# Mutations in a minibinder against a DjlA domain protein

The target is the co-chaperone DjlA N-terminal domain-containing protein from Methylophaga.

Target sequence: MLDKLKQLLQRELLDDHDTGDAAHLSVKLAAAALMIEVIAADYHFKDEERDMLLSILQKRFSLDKDAAESLLAEAEQAHKSATDYFAFTSEINHRYSQKKKVELIHILWQLANADQEIHQIEQHVIRRISNLLHVEHSDYIAAKLAATGHN

Starting binder sequence: SEALRRALEELAEDLAQAKEFYEEVKRRSGGGSPRDLRQLDIIRDDMDYLRREMRKVIRRMRQ

Structure prediction before any mutation:
Amino acid sequence: MLDKLKQLLQRELLDDHDTGDAAHLSVKLAAAALMIEVIAADYHFKDEERDMLLSILQKRFSLDKDAAESLLAEAEQAHKSATDYFAFTSEINHRYSQKKKVELIHILWQLANADQEIHQIEQHVIRRISNLLHVEHSDYIAAKLAATGHN
Amino acid sequence: SEALRRALEELAEDLAQAKEFYEEVKRRSGGGSPRDLRQLDIIRDDMDYLRREMRKVIRRMRQ
């Protein structure tokens, strides 16, 4: 199951060739793990937030429901075993353009704003992720405003 | 310039909010649960980031 999921993600989602190394953690797994870090930061990883995350994974990565569930389960496991999120941001830095990084920051803010109440810890987590991804502070602000609306 | 002044003011407000939240989590922690200690670490790193960004803006304002 895990190996087949990794192969599917690599075939379906990566247009450029990976080196084929043991570090087969896909960029999609890394992105999903960062999304979990934001949602889990405030103790409120509830069914509603899980459903929203599944919807984002299906839409952004063109996955059916079963593939998105498998990706989420893998990302939850990777997040639980990680001591920090450097491995995830490192994968994103190697694979994403600056445009895609800014788009990811926008998605993180959409997740934080899902119940129209952004907890302060989520803001600090998203800003830390943005810094580790080397997103310019002005782009971070623009992504936050676009995702959270006015004011 | 006006843009740099506005940027500095926004960073300073973010830093002030981070300091206030840090003290709230610290007070709330009591015995220092692992999750609360992780939150304090996250906020502390973010305060350091905000201070670095403020220093960048101040340097540009002096040019």

All structures and outcomes here come from computational prediction, and none has been measured in an experiment.

## 1. D41P/E53P

Under D41P/E53P, the predicted interface becomes much weaker. In the starting binder's second helix, Asp41 grazes target Arg128 and Glu53 rests against target His137. The candidate cannot be placed reliably, probably because proline lacks the backbone amide hydrogen needed to continue a helix.

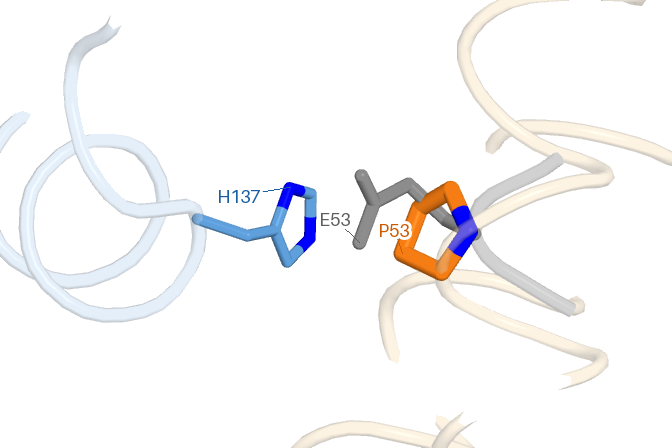
E53P near target His137, with the old side chain gray, the new one orange and target residues blue. These views use one predicted model apiece and draw its polar contacts as dashes; the text goes by what most predictions agree on, which may be fewer bonds.

## 2. D14E/Q17D/L50F

The D14E/Q17D/L50F candidate is predicted to bind far more weakly than the starting design. Beforehand, Asp14 and Gln17 in the binder's first helix only brush target Arg127 and Gln120, respectively, while binder Leu50 lies against that arginine. No dependable complex emerges, so contacts cannot explain the loss.

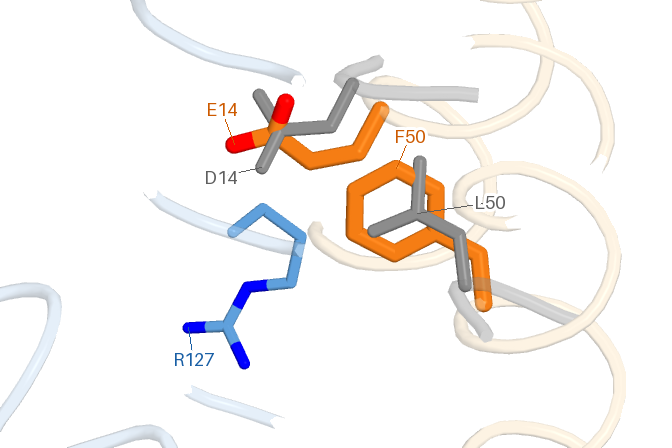
D14E and L50F with target Arg127.

## 3. R35S/D36E/D46R

The computed effect of R35S/D36E/D46R is strongly unfavorable for binding. Binder Arg35 originally leans on target Tyr43, Asp36 has no steady partner, and Asp46 forms a hydrogen bond to target His124 and a salt bridge to target Arg127. Charge reversal beside Arg127 may explain why the candidate finds no clear position, although that mutation is not isolated.

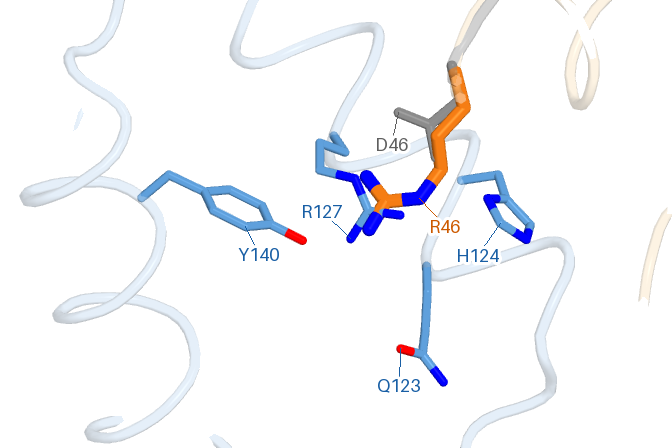
D46R laid onto the earlier design's pose, with target Gln123, His124, Arg127 and Tyr140.

## 4. F21Y/D36A/Y49F

Comparing F21Y/D36A/Y49F with the starting design, predicted binding heavily favors the latter. There, binder Phe21 covers target Gln120, Ile121 and His124, while binder Tyr49 contacts target Arg127, Asn131 and His137, hydrogen bonding to the last. The candidate's placement is uncertain. Burying a hydroxyl at position 21 or removing one at 49 could each be costly.

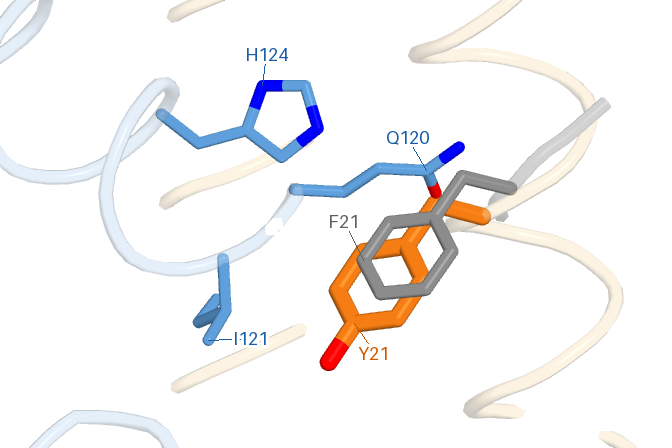
F21Y with target Gln120, Ile121 and His124.

## 5. R35F/I43L/L50I

For R35F/I43L/L50I, the predicted binding verdict is strongly unfavorable. Binder Arg35, Ile43 and Leu50 initially meet target Tyr43, His124 and Arg127, respectively. The mutations exchange a charge for a ring and shift the branching of two aliphatic side chains, but without a reliable complex the cause remains open.

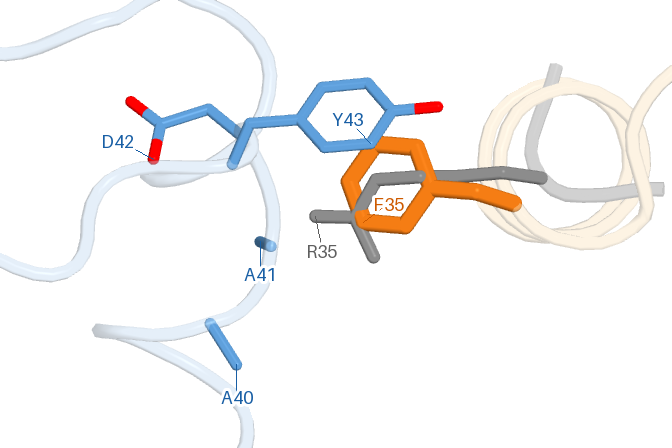
R35F with target Ala40, Ala41, Asp42 and Tyr43.

## 6. F21W/D41H/D46E

Under F21W/D41H/D46E, the modelled interface weakens greatly and loses its defined arrangement. Binder Trp21 may be too bulky for the place phenylalanine occupies against target Gln120, Ile121 and His124. Binder Glu46 keeps the charge that paired with target Arg127 but lengthens the side chain, and D41H removes an acid near target Arg128.

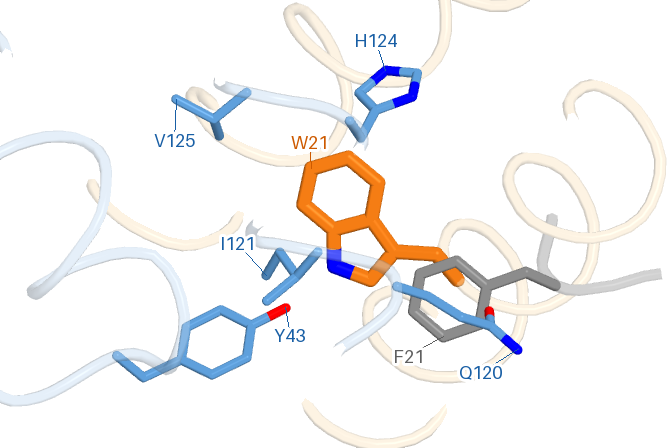
F21W with target Tyr43, Gln120, Ile121, His124 and Val125.

## 7. F21L/D45I/E53K

The F21L/D45I/E53K candidate is expected to bind far more weakly than the starting design. It loses the binder's Phe21 ring, removes the acid that bridges to target Arg128, and reverses the charge beside target His137. It docks ambiguously, perhaps because losing two acids suits this arginine-bearing surface poorly.

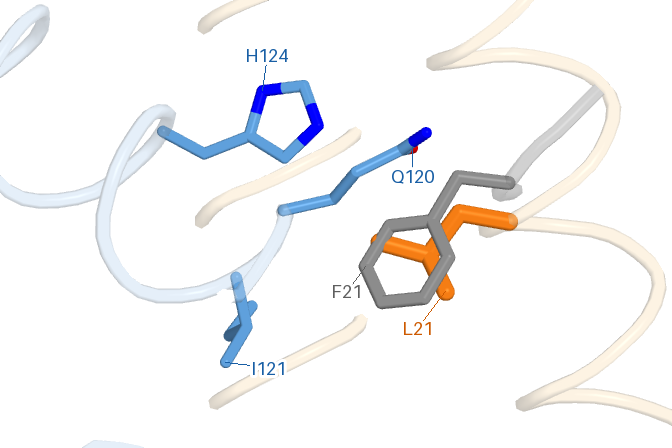
F21L with target Gln120, Ile121 and His124.

## 8. F21R/D46E/Y49Q

F21R/D46E/Y49Q has a large unfavorable effect on computed binding. Flexible polar side chains replace the binder's rings against target Ile121 and His137, and the acid paired with target Arg127 grows longer. No trustworthy placement results, plausibly reflecting the loss of aromatic packing.

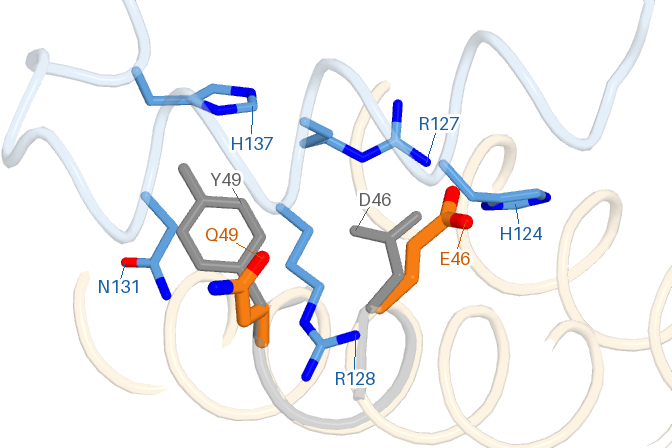
D46E and Y49Q laid onto the earlier design's pose, with target His124, Arg127, Arg128, Asn131 and His137.

## 9. R35E/D46S/L50F

Comparing R35E/D46S/L50F with the starting design, predicted binding heavily favors the candidate, which becomes the best design so far. Binder Glu35 stays against target Tyr43 and adds a backbone hydrogen bond to it. Binder Ser46 gives up the aspartate's salt bridge but hydrogen bonds to both target His124 and Arg127. Binder Phe50 lies against Arg127, as leucine did.

Elsewhere, binder Asp45 gains a salt bridge to target Arg127, binder Gln39 gains contact with target Tyr43, and binder Ile43 loses its packing against target His124. The small serine may let Arg127 settle toward Asp45, but no mutation can be credited alone. L50F also appears in the much poorer candidate 2.

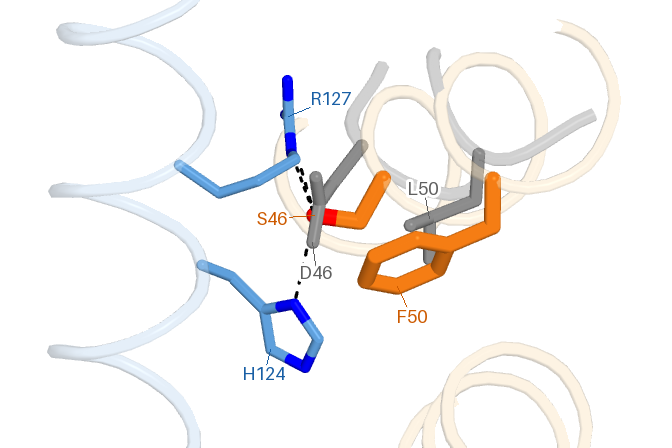
D46S and L50F with target His124 and Arg127.

## 10. L11I/Q39E

For L11I/Q39E, the computed binding verdict is strongly unfavorable. In the best design so far, binder Leu11 touches target His137, while binder Gln39 contacts target Ile121 and hydrogen bonds to target Tyr43. The candidate's position is unresolved. Glutamate may put an unpaired charge there, and isoleucine may fit the first helix less well.

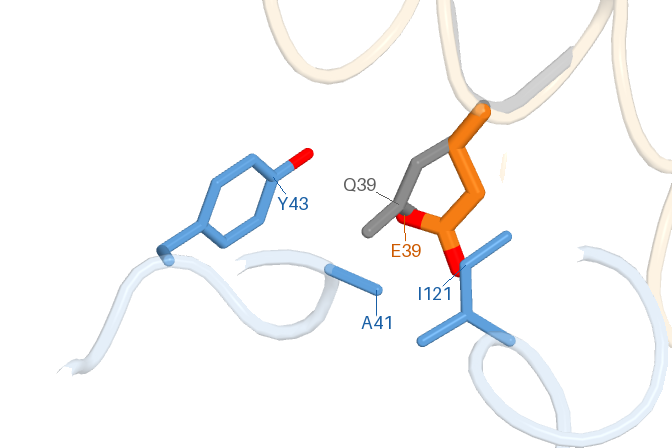
Q39E laid onto the earlier design's pose, with target Ala41, Tyr43 and Ile121.

## 11. E35Q/I58R

Under E35Q/I58R, the predicted interface becomes stronger, and both mutations are carried forward. Binder Gln35 keeps the glutamate's packing and backbone hydrogen bond with target Tyr43, suggesting that these need no negative charge. Binder position 58 has no steady target partner before or after, so these contacts do not explain the gain.

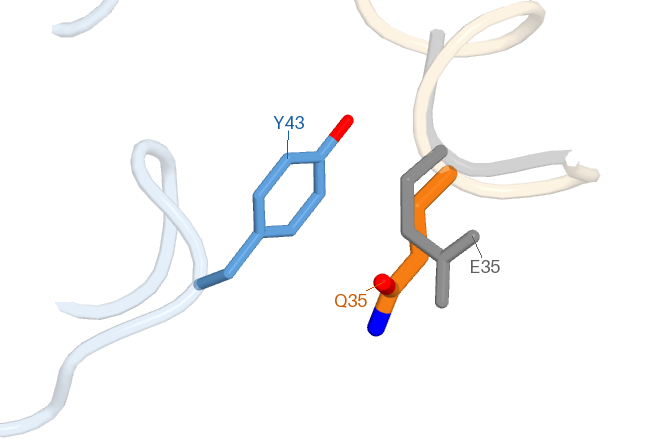
E35Q with target Tyr43.

## 12. D14E/K26R/D48G

The D14E/K26R/D48G candidate is predicted to bind about as strongly as the best design so far and is not kept. The longer binder Glu14 hydrogen bonds to target His137, which binder Phe50 now also touches. Binder positions 26 and 48 still lack lasting target contacts. The added interactions bring no evident net benefit.

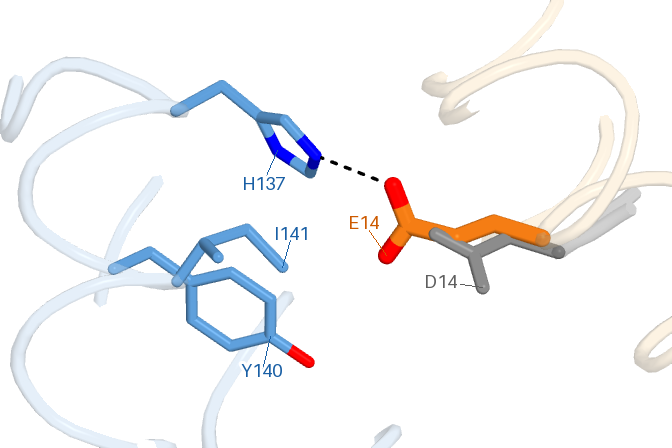
D14E with target His137, Tyr140 and Ile141.

## 13. D45W/Y49N

The modelled effect of D45W/Y49N is strongly unfavorable for binding. Binder Trp45 spreads over target Arg128, Asn131 and Leu132 but forfeits the salt bridges to target Arg127 and Arg128. Binder Asn49 only skims target Arg127 and Asn131 and loses the tyrosine's hydrogen bond to target His137. Binder Ser46 also parts from Arg127. The new packing apparently cannot offset these losses.

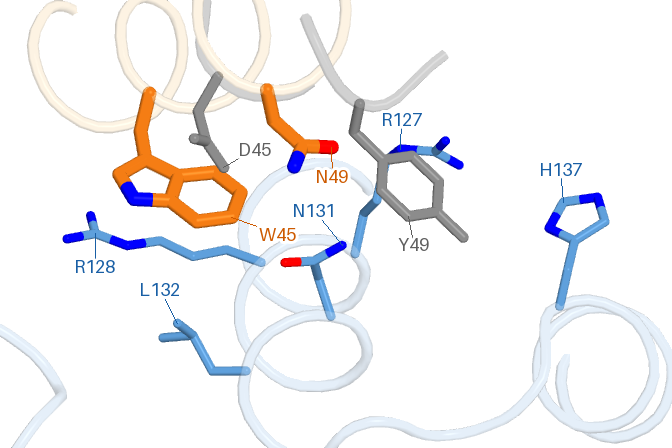
D45W and Y49N with target Arg127, Arg128, Asn131, Leu132 and His137.

## 14. D36Y/I43V/D45F

Against D36Y/I43V/D45F, the best design so far holds a large advantage in predicted binding. Binder Tyr36 loses the aspartate's hydrogen bond to target Tyr43, although binder Val43 meets target His124 more fully than isoleucine did. Binder Phe45 trades both salt bridges for packing against target Arg128, Asn131 and Leu132, and binder Ser46 again loses target Arg127. This recurrence suggests that Asp45 helps position that arginine for the serine.

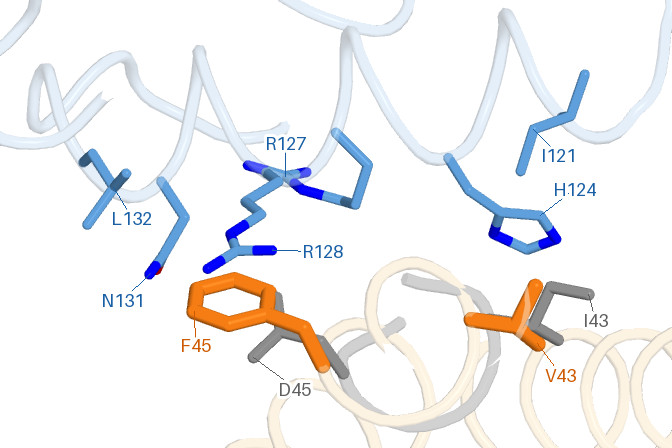
D45F and I43V with target Ile121, His124, Arg127, Arg128, Asn131 and Leu132.

## 15. Q17L/I42V

For Q17L/I42V, the predicted binding verdict is strongly unfavorable. Before mutation, binder Gln17 grazes target Gln120, and binder Ile42 nestles against target Ile121, His124 and Val125. The candidate has no convincing bound arrangement. Valine may underfill this largely hydrophobic patch, though Q17L could also contribute.

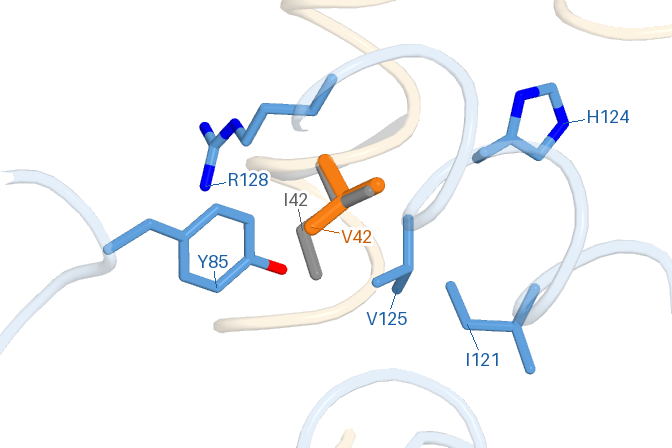
I42V laid onto the earlier design's pose, with target Tyr85, Ile121, His124, Val125 and Arg128.

## 16. D14E/E20A

Under D14E/E20A, the computed interface is about as strong as before, and the candidate is not kept. Binder Glu14 gains only glancing contact with target His137 and Ile141, and binder position 20 has no steady partner in either form. Both positions appear peripheral.

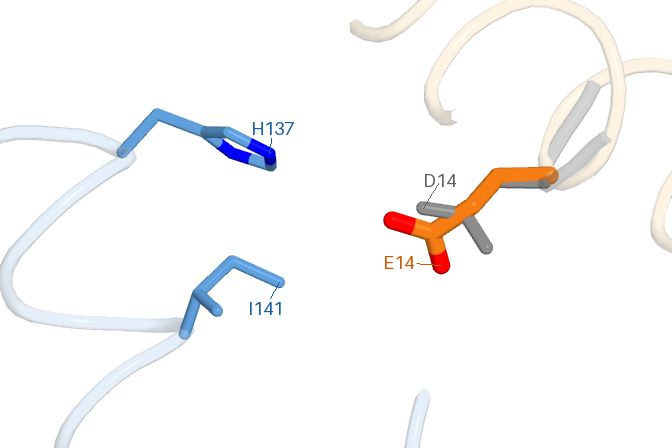
D14E with target His137 and Ile141.

## Final design and what the predictions favor

The overall best is candidate 11, which carries R35Q/D46S/L50F/I58R. It is predicted to bind far better than the starting design, and its interface is modelled with confidence.

Final sequence: SEALRRALEELAEDLAQAKEFYEEVKRRSGGGSPQDLRQLDIIRDSMDYFRREMRKVRRRMRQ

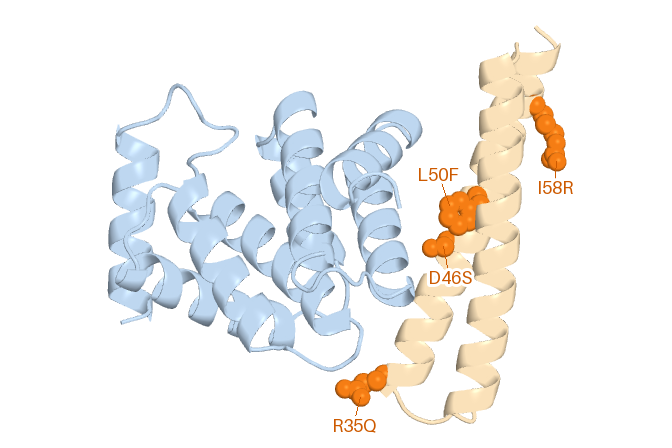
The final complex, with the target pale blue, the binder pale orange and side chains that differ from the start as orange spheres.

The predictions favor a binder whose second helix meets target Arg127 and Arg128 with acids and a small polar group. Binder Asp45 bridges both arginines, Asp41 pairs with Arg128, and Ser46 hydrogen bonds to target His124 and Arg127.

On either side, they favor hydrophobic and aromatic packing. Binder Phe21 and Ile42 cover the patch around target Ile121 and His124, while binder Tyr49 and Phe50 lie against target Arg127. Tyr49 also hydrogen bonds to target His137, which binder Leu11 and Glu53 touch. At the target's Tyr43 loop and nearby Ala41, the favored binder residues are polar: Gln35, Asp36 and Gln39.

The predictions argue against prolines in the binder's second helix, hydrophobic replacements for Asp45, arginine or glutamate at 46, an acid at 39, a shorter side chain at 42, and the replacements tried for Phe21 and Tyr49. Each preference is an inference, because every candidate combines mutations.